# Reading a minibinder's interface with a PIN domain

The starting design is a 92-residue minibinder directed at a PIN domain-containing protein from Chloroflexota. The binding effects described here come from how a computer model judges predicted structures, so neither structures nor outcomes are measurements.

Target: MMTPPRRLVDSGFLYALFDESAPQHHSARQVLDAQQATYFIPEVTLTEAAYLIRRSGGVDASLRFLDALIAFPKTFISILPQDMLRVREIMRSYTSARFDFVDCCIMALAERLEINSICTFDRRDFSIFRPIHIDHFDLLPHHPQGQTS

Starting design: MDDRDPQDFLKIILAMGPANTPGFNKAVKELEKLAEELDLEGIEKIRQKLLKRGEKKYPGNPDKQERYEAAANFYYKMYKDDVEEELKKRKQ

Here is the predicted structure of the unmutated complex.
């Protein structure tokens, strides 16, 4: 049996799954339903994810999120010092693109772990960046339905 | 023993939406207290109460009922396992 694809998940995607009223909730669910995959959460995204979940559902929602985090410790990917060196190289190479710091961390992690897919609704930075290990990231969902301005 | 699959994390995140209710939150606090008291029967009663509450709260919505149930069973298993491990350590 072939190994399921590995995917990095950002805070917006986590929040869209959590909050049923999010305009992108359905699109996020479709990614999970379409194909079996293994999902990893970059630790650098947890601050924003926790903020969004707390804002949406109060302290009790935060506690539910924490209980899930504690129960699934292998889901988290830490930034290493070598990743920070790579983040600096990425920012220096793409100065005019003004990449977000967390996006650069996700880019560096994806390169080190040879992960090809990123679950996100903020596609801009990942679409501009050209990773070392593949021609470009596979951004999920492919058609972010439910996105509103 | 940690045999939980990282893939299941997102399923639990998805389940937490329908379960973010005052009644569910109170039940989780009750489960924690019952686990401290090593009360397996009480923990099972709370699980049954939550399953009935999910059916009542989301009538005609099997998707939300299933997600509410998944959240209830997540907490049930967590606290039941804690109690069983403690009882095993004490040789009953």
């Amino acid at each position: 049996m072939m190994t399921p694809p590995r995917r990095l998940v950002d805070s917006g995607f986590l929040y869209a799954l959590f909050d049923e009223s999010a305009p992108q909730h359905h699109s996020a669910r479709q990614v999970l339903d379409a194909q079996q995959a293994t999902y990893f959460i970059p630790e650098v995204t947890l601050t924003e994810a926790a903020y969004l979940i707390r804002r949406s559902g109060g302290v009790d929602a935060s506690l539910r999120f924490l209980d899930a985090l504690i129960a699934f410790p292998k889901t988290f990917i830490s930034i290493l010092p070598q990743d920070m060196l790579r983040v600096r190289e990425i920012m220096r190479s793409y100065t005019s693109a003004r990449f977000d710091f967390v996006d650069c961390c996700i880019m560096a992690l994806a390169e080190r772990l040879e992960i090809n897919s990123i679950c996100t609704f903020d596609r801009r930075d990942f679409s501009i960046f050209r990773p070392i290990h593949i021609d470009h990231f596979d951004l999920l969902p492919h058609h972010p339905q439910g996105q509103t301005s | 023993m940690d045999d939980r699959d990282p893939q299941d994390f997102l399923k639990i995140i998805l389940a937490m939406g329908p379960a973010n209710t005052p009644g569910f939150n109170k039940a989780v606090k009750e489960l924690e207290k019952l686990a401290e008291e090593l009360d397996l029967e009480g923990i099972e009663k709370i699980r049954q109460k939550l399953l009935k509450r999910g059916e009542k709260k989301y009538p005609g919505n099997p998707d939300k009922q299933e997600r509410y149930e998944a959240a209830a069973n997540f907490y049930y298993k967590m606290y039941k396992d804690d109690v069983e491990e403690e009882l095993k350590k004490r040789k009953q």

Binder helix 1 lays F9, L10 and I13 against a hydrophobic surface that includes target L17, F18, I41, F65 and F72. Binder N25, on helix 2, hydrogen-bonds to target D60 and R64. Helix 4 forms salt bridges with target E20 and R29, and sets F74 and Y75 against target D67.

Each mutant is compared with the parent, the best design so far. Residues belong to the binder unless marked as the target's.

## The hydrophobic face and its borders

What does I12L, on helix 1, do?

Prediction: Affinity is essentially unchanged, and the parent stays. Leucine keeps isoleucine's contact with target F72 and adds target A68, while K64 loses its salt bridge to target E20. Either hydrophobic shape seems to fit.

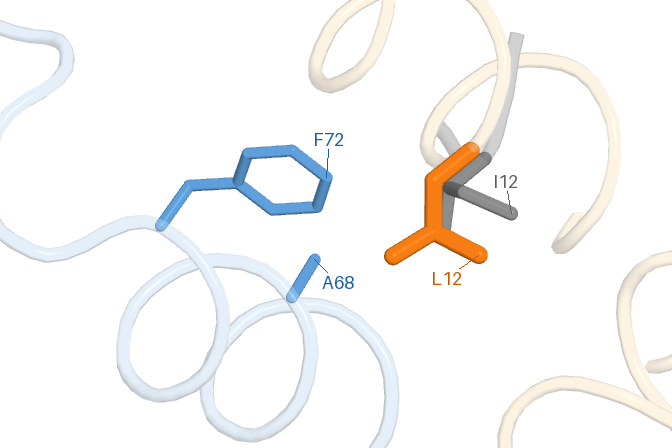
I12L beside target A68 and F72, with the old side chain gray, the new one orange and target residues blue. In every panel, a dashed line is a polar contact in that particular model; the text follows the consensus of the predictions, so the two can differ.

How do I13K, F24P and Y75L, spread over three helices, fare together?

Prediction: Affinity falls sharply, and the mutant is dropped. The model cannot place it reliably. I13 lay against target F18 and F65, an awkward setting for a charge, and Y75 made hydrogen bonds to target R64 and D67 that leucine cannot. F24 had no consistent contact, but proline may disturb helix 2. Any of these could be responsible.

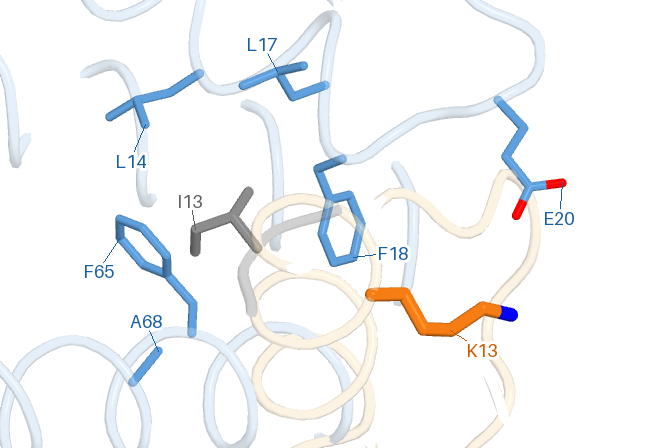
I13K, laid onto the parent's pose, near target L17, F18 and F65.

What follows from combining R4V in the opening loop with D63E and F74Y on helix 4?

Prediction: This is expected to be a far weaker binder and is discarded. Originally R4 touched target A71 and F72, D63 paired with target R29, and F74 rested on target D67 and A71. With no trustworthy arrangement for the mutant, the cause remains open.

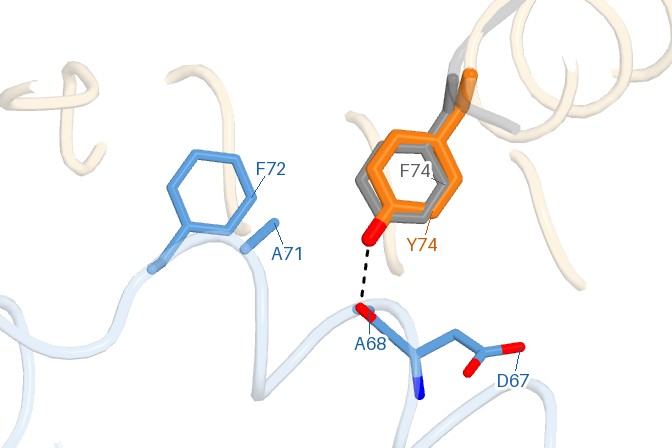
F74Y near target D67, A68, A71 and F72.

And if R4M accompanies F9L and P18K on helix 1?

Prediction: Affinity holds level, so the parent remains. M4 keeps arginine's contacts and adds a backbone hydrogen bond with target A71. The smaller L9 retains target I41, F72 and T75 but exchanges target A68 and L69 for Y39. K18 turns proline's contact with target E20 into a salt bridge. Gains and losses may cancel.

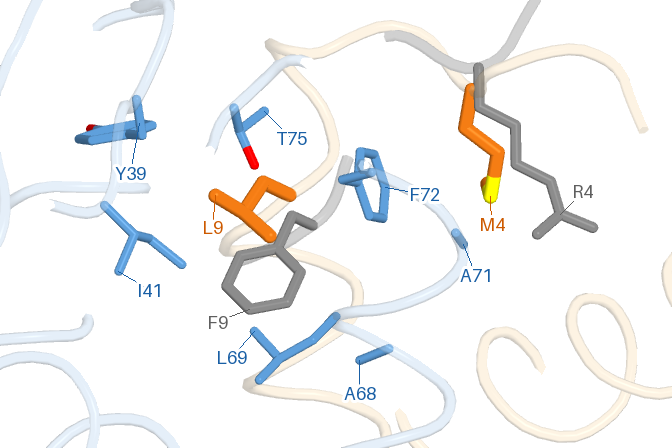
F9L and R4M among target Y39, I41, A71 and F72.

Does V28I, on helix 2, make a difference?

Prediction: Affinity barely moves, and valine is retained. Both side chains lean on target R64, and the extra carbon finds no new partner.

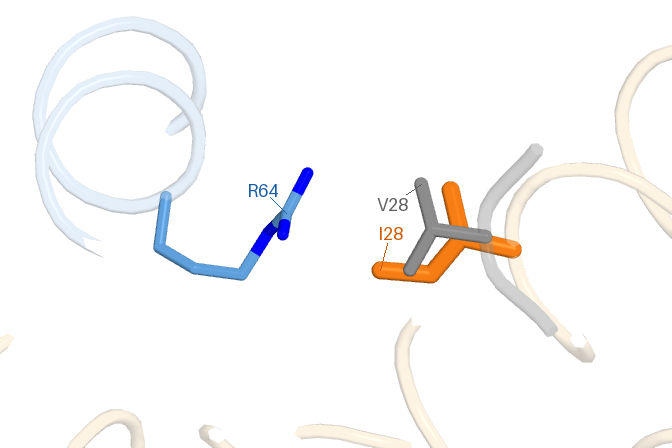
V28I next to target R64.

What about F74W on helix 4?

Prediction: The mutant is expected to bind about as well as the parent, which it does not replace. Tryptophan keeps target D67 and A71 and also reaches target A68 and F72. There is evidently room for a larger ring, but wider contact need not bring an advantage.

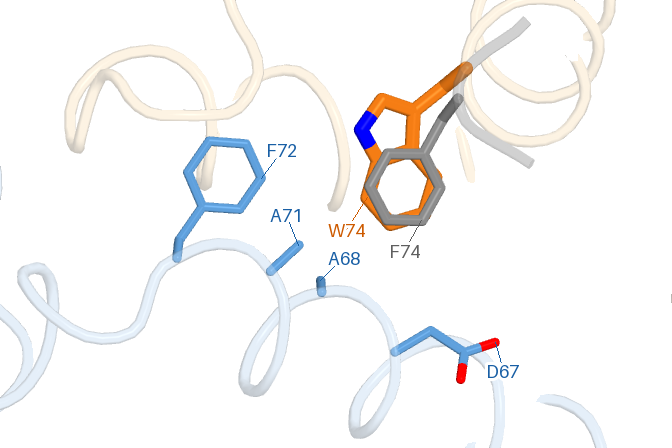
F74W with target D67, A68, A71 and F72.

How does L14I, on helix 1, compare?

Prediction: Affinity rises, and this mutant becomes the parent. Leucine touched only target R29, whereas isoleucine also meets target L17. Nearby, F9 gains target F76, I13 gains target L14, and R67 settles against target R29. Branching closer to the backbone may seat the helix more snugly.

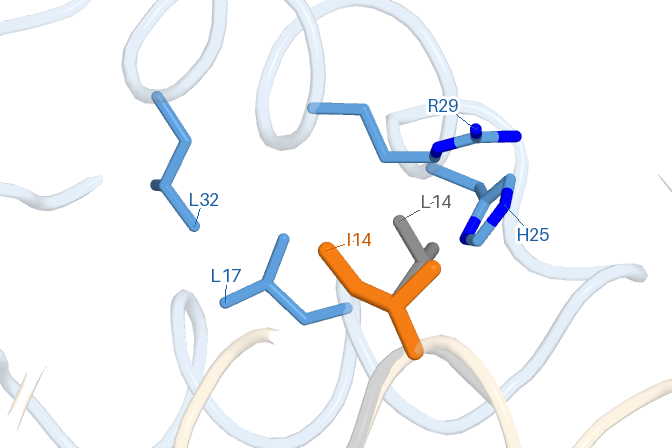
L14I among target L17, H25, R29 and L32.

What happens with M16W, further along helix 1?

Prediction: A weaker binder is expected, so methionine stays. Tryptophan preserves the contacts with target F18 and R64 and adds target A61. However, Y75 loses its hydrogen bond and packing with target R64, which now meets A19 and F24. The bulky ring may disrupt a better arrangement around that arginine.

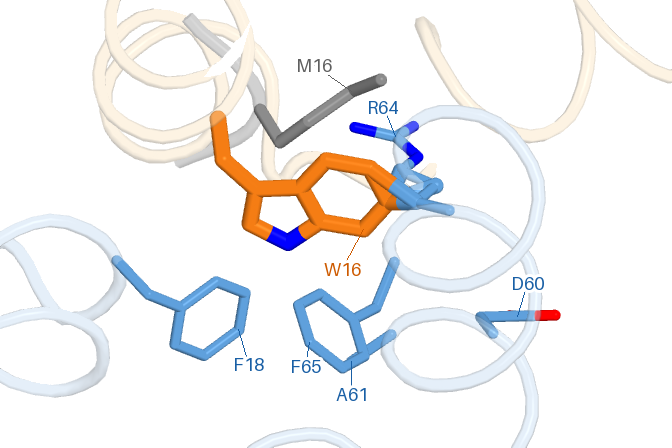
M16W near target F18, A61 and R64.

## Helix 4 and its neighbors

What is the effect of D63Y?

Prediction: Affinity drops steeply, and the mutant is rejected. Aspartate formed a salt bridge with target R29, to which tyrosine offers only a hydrogen bond and packing. R67 also loses its contacts with target E20 and R29. The negative charge may be what lets binder and target arginines sit so close.

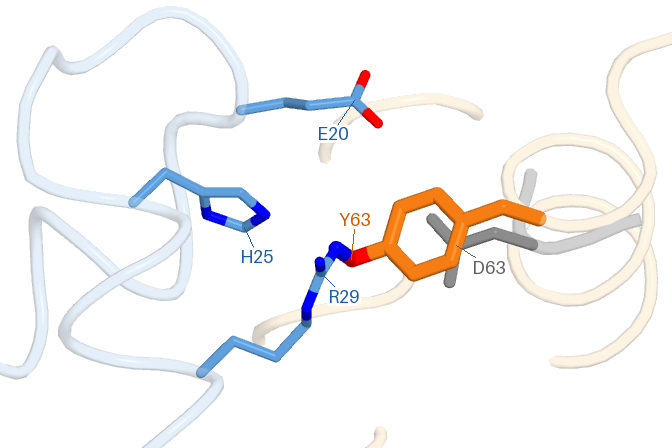
D63Y facing target E20, H25 and R29.

How does the trio I14F, N25F and R67M perform?

Prediction: It is expected to bind much more weakly and goes no further. No dependable complex emerges. Phenylalanine may crowd the space I14 filled by target L17 and R29. N25F forfeits side-chain hydrogen bonding at target D60 and R64, and R67M removes the charge paired with target E20. Their effects cannot be separated.

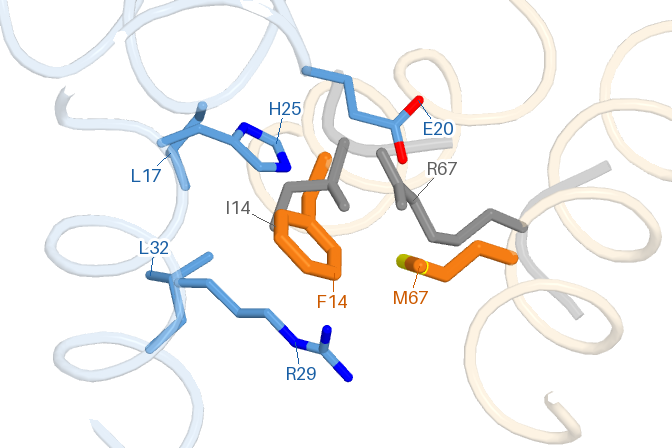
I14F and R67M near target L17, E20 and R29.

What if M16I is joined by F74Y and Y75R?

Prediction: Affinity falls a long way, leaving the parent in place. The mutant's position on the target is uncertain. M16 had touched target F18 and R64, F74 target D67 and A71, and Y75 target R64 and D67. Arginine at 75 could be repelled by target R64, though this is only one candidate explanation.

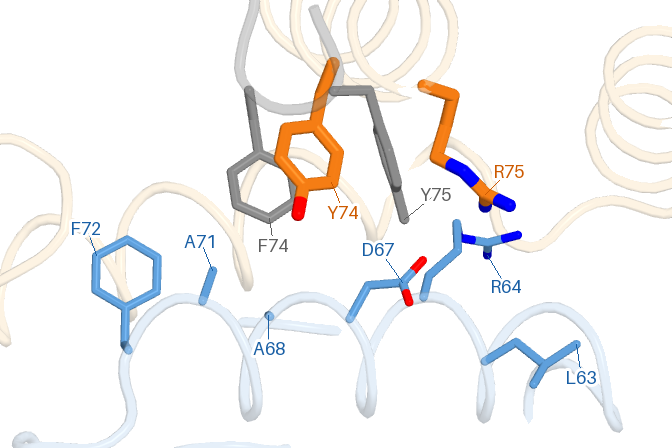
F74Y and Y75R beside target R64, D67 and A71.

Does exchanging one positive residue for another, K64R, matter?

Prediction: Affinity stays much the same, and lysine is kept. In this parent it only grazes target E20, while arginine rests against it and forms a salt bridge. Such a pair may add little if water competes for both charges.

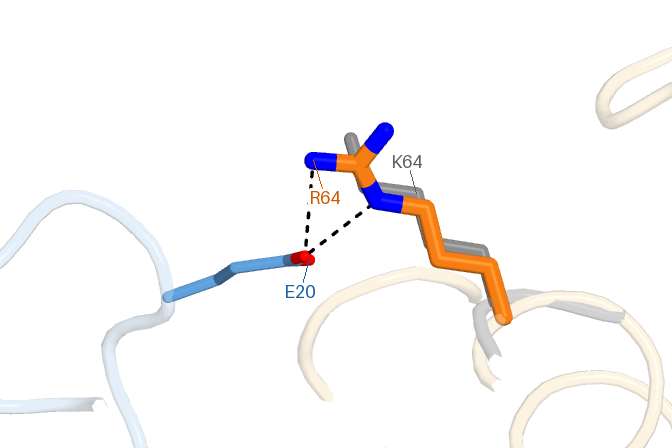
K64R beside target E20.

## Along helix 1 and across to position 74

What does adding a hydroxyl through F9Y do?

Prediction: Affinity falls, so phenylalanine remains. Tyrosine hydrogen-bonds to the backbone of target Y39 and keeps target I41, F72 and T75, but loses target L14, A68, L69 and F76. Satisfying the hydroxyl seems to draw the ring out of its hydrophobic pocket.

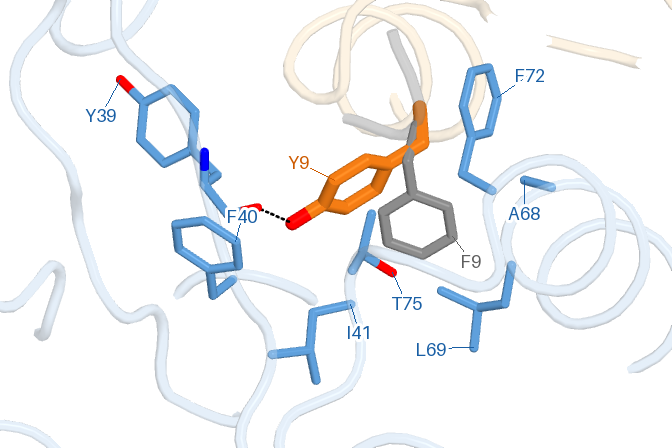
F9Y among target Y39, I41, L69 and F72.

How do D8S and I14A behave alongside K77Q on helix 4?

Prediction: Comparable affinity is expected, and the parent is unchanged. Serine touches target F72 as aspartate did. Alanine keeps target L17 but no longer reaches target R29, while Q7 and K11 gain target L32. Neither residue at 77 makes a lasting contact. A level total can conceal opposing effects.

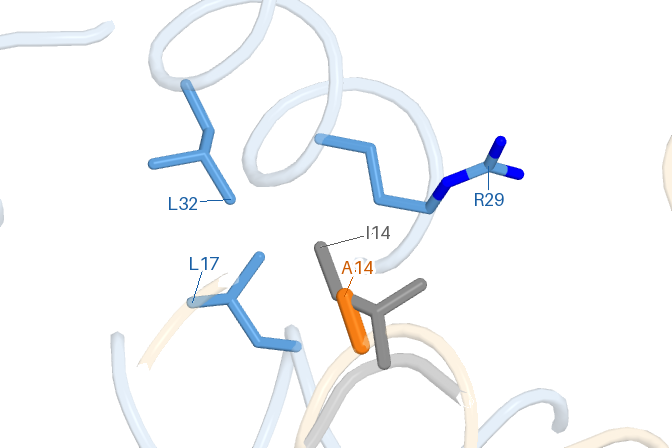
I14A near target L17, R29 and L32.

What does F74Y do on its own?

Prediction: A far weaker binder is expected, and F74 stays. Tyrosine trades packing on target D67 and A71 for a hydrogen bond to the backbone of target D67. F9 loses target T75, and I12 loses target F72. Since tryptophan was tolerated, the hydroxyl is a likelier culprit than size. It may also have contributed to both earlier losses involving F74Y.

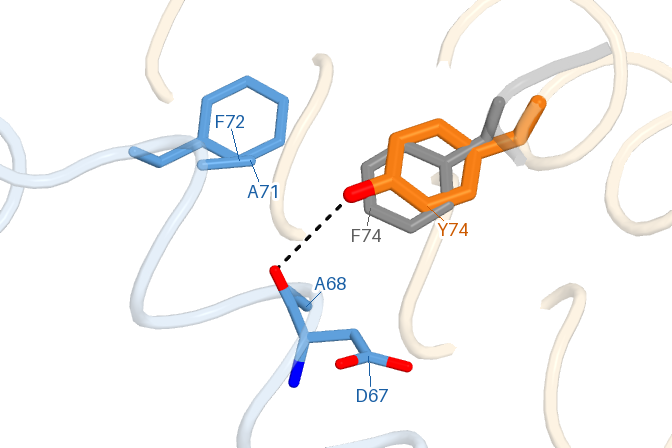
F74Y against target D67, A68, A71 and F72.

And D8S on its own?

Prediction: Affinity rises, making this the new parent. Both residues touch target F72, and I13 actually loses target L14, so the contacts do not explain the gain. A small neutral group may sit more easily beside an aromatic ring than a carboxylate does. The result suggests that I14A or K77Q offset this benefit earlier.

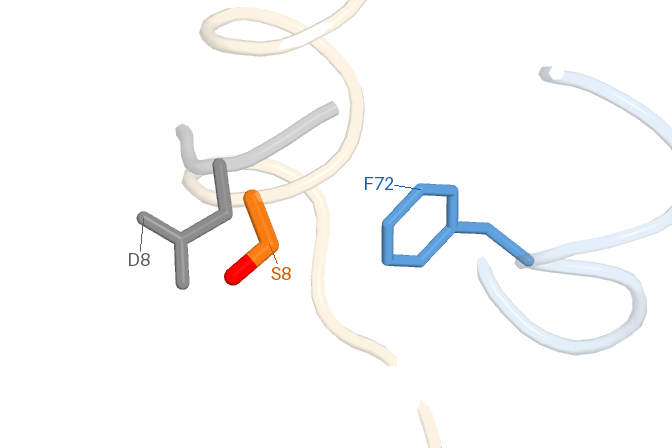
D8S next to target F72.

What happens when I14L restores the original residue?

Prediction: Affinity falls sharply, and isoleucine is kept. Leucine touches the same target L17 and R29, but its neighbors shift. P6 loses target T75, L10 trades target I41 for L17, and K64 loses a salt bridge to target E20. As with L14I, side-chain shape seems to influence how the whole helix sits.

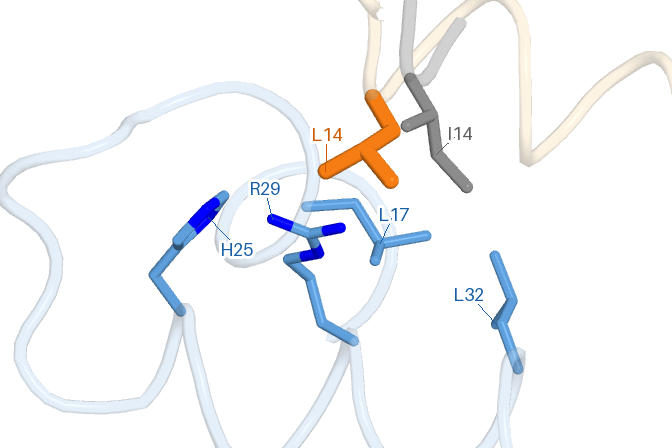
I14L among target L17, H25, R29 and L32.

What comes of Q7L and P18L with D63E on helix 4?

Prediction: This is expected to be a stronger binder, and all three mutations are carried forward. Q7 hydrogen-bonded to the backbone of target A37, whereas L7 nestles against target L32 and Y39. L18 rests on target E20, which proline scarcely reached, and E63 preserves the salt bridge with target R29. I13 and M16 both lose target F18. Extra hydrophobic packing may explain the gain, but no single mutation can be credited.

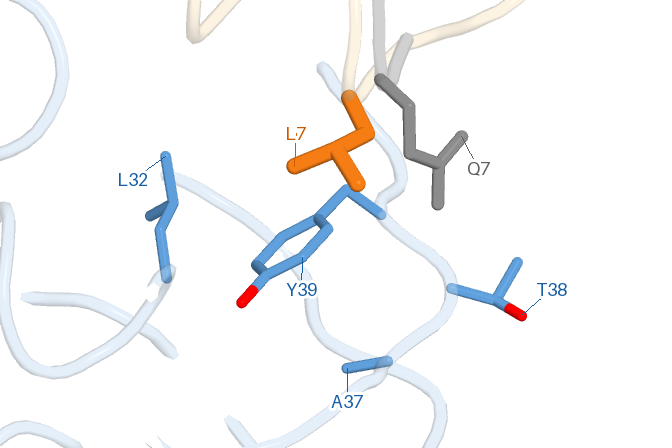
Q7L near target L32, A37 and Y39.

## The resulting interface

The best design carries Q7L, D8S, L14I, P18L and D63E. It has a confidently modelled interface and is expected to bind far more strongly than the start.

Final design: MDDRDPLSFLKIIIAMGLANTPGFNKAVKELEKLAEELDLEGIEKIRQKLLKRGEKKYPGNPEKQERYEAAANFYYKMYKDDVEEELKKRKQ

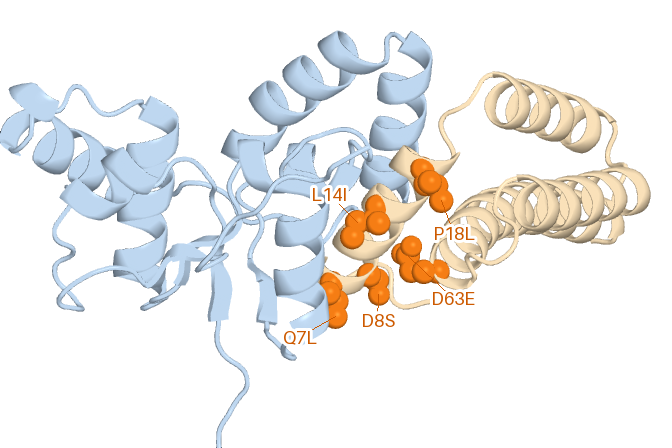
The whole final complex, with the target pale blue, the binder pale orange and side chains that differ from the start as orange spheres.

## What this target wants

The predictions favor a hydrophobic helix 1, with F9 in the pocket around target I41, L69 and F72, flanked by L10 and I13. They prefer isoleucine to leucine at 14 and serine to aspartate at 8. Leucines at 7 and 18 are supported only as part of a combination.

Around this core, the favored designs keep an acidic residue at 63 for target R29, R67 for target E20, and N25 and Y75 hydrogen-bonding around target R64. The last three were changed only alongside other mutations, so their individual importance is uncertain. Position 74 suits phenylalanine or tryptophan, and positions 12, 28 and 64 tolerate conservative swaps.

The predictions argue against tyrosine at 9, 63 or 74 and tryptophan at 16. Each of these made a new contact, yet disturbed existing ones and lowered predicted affinity.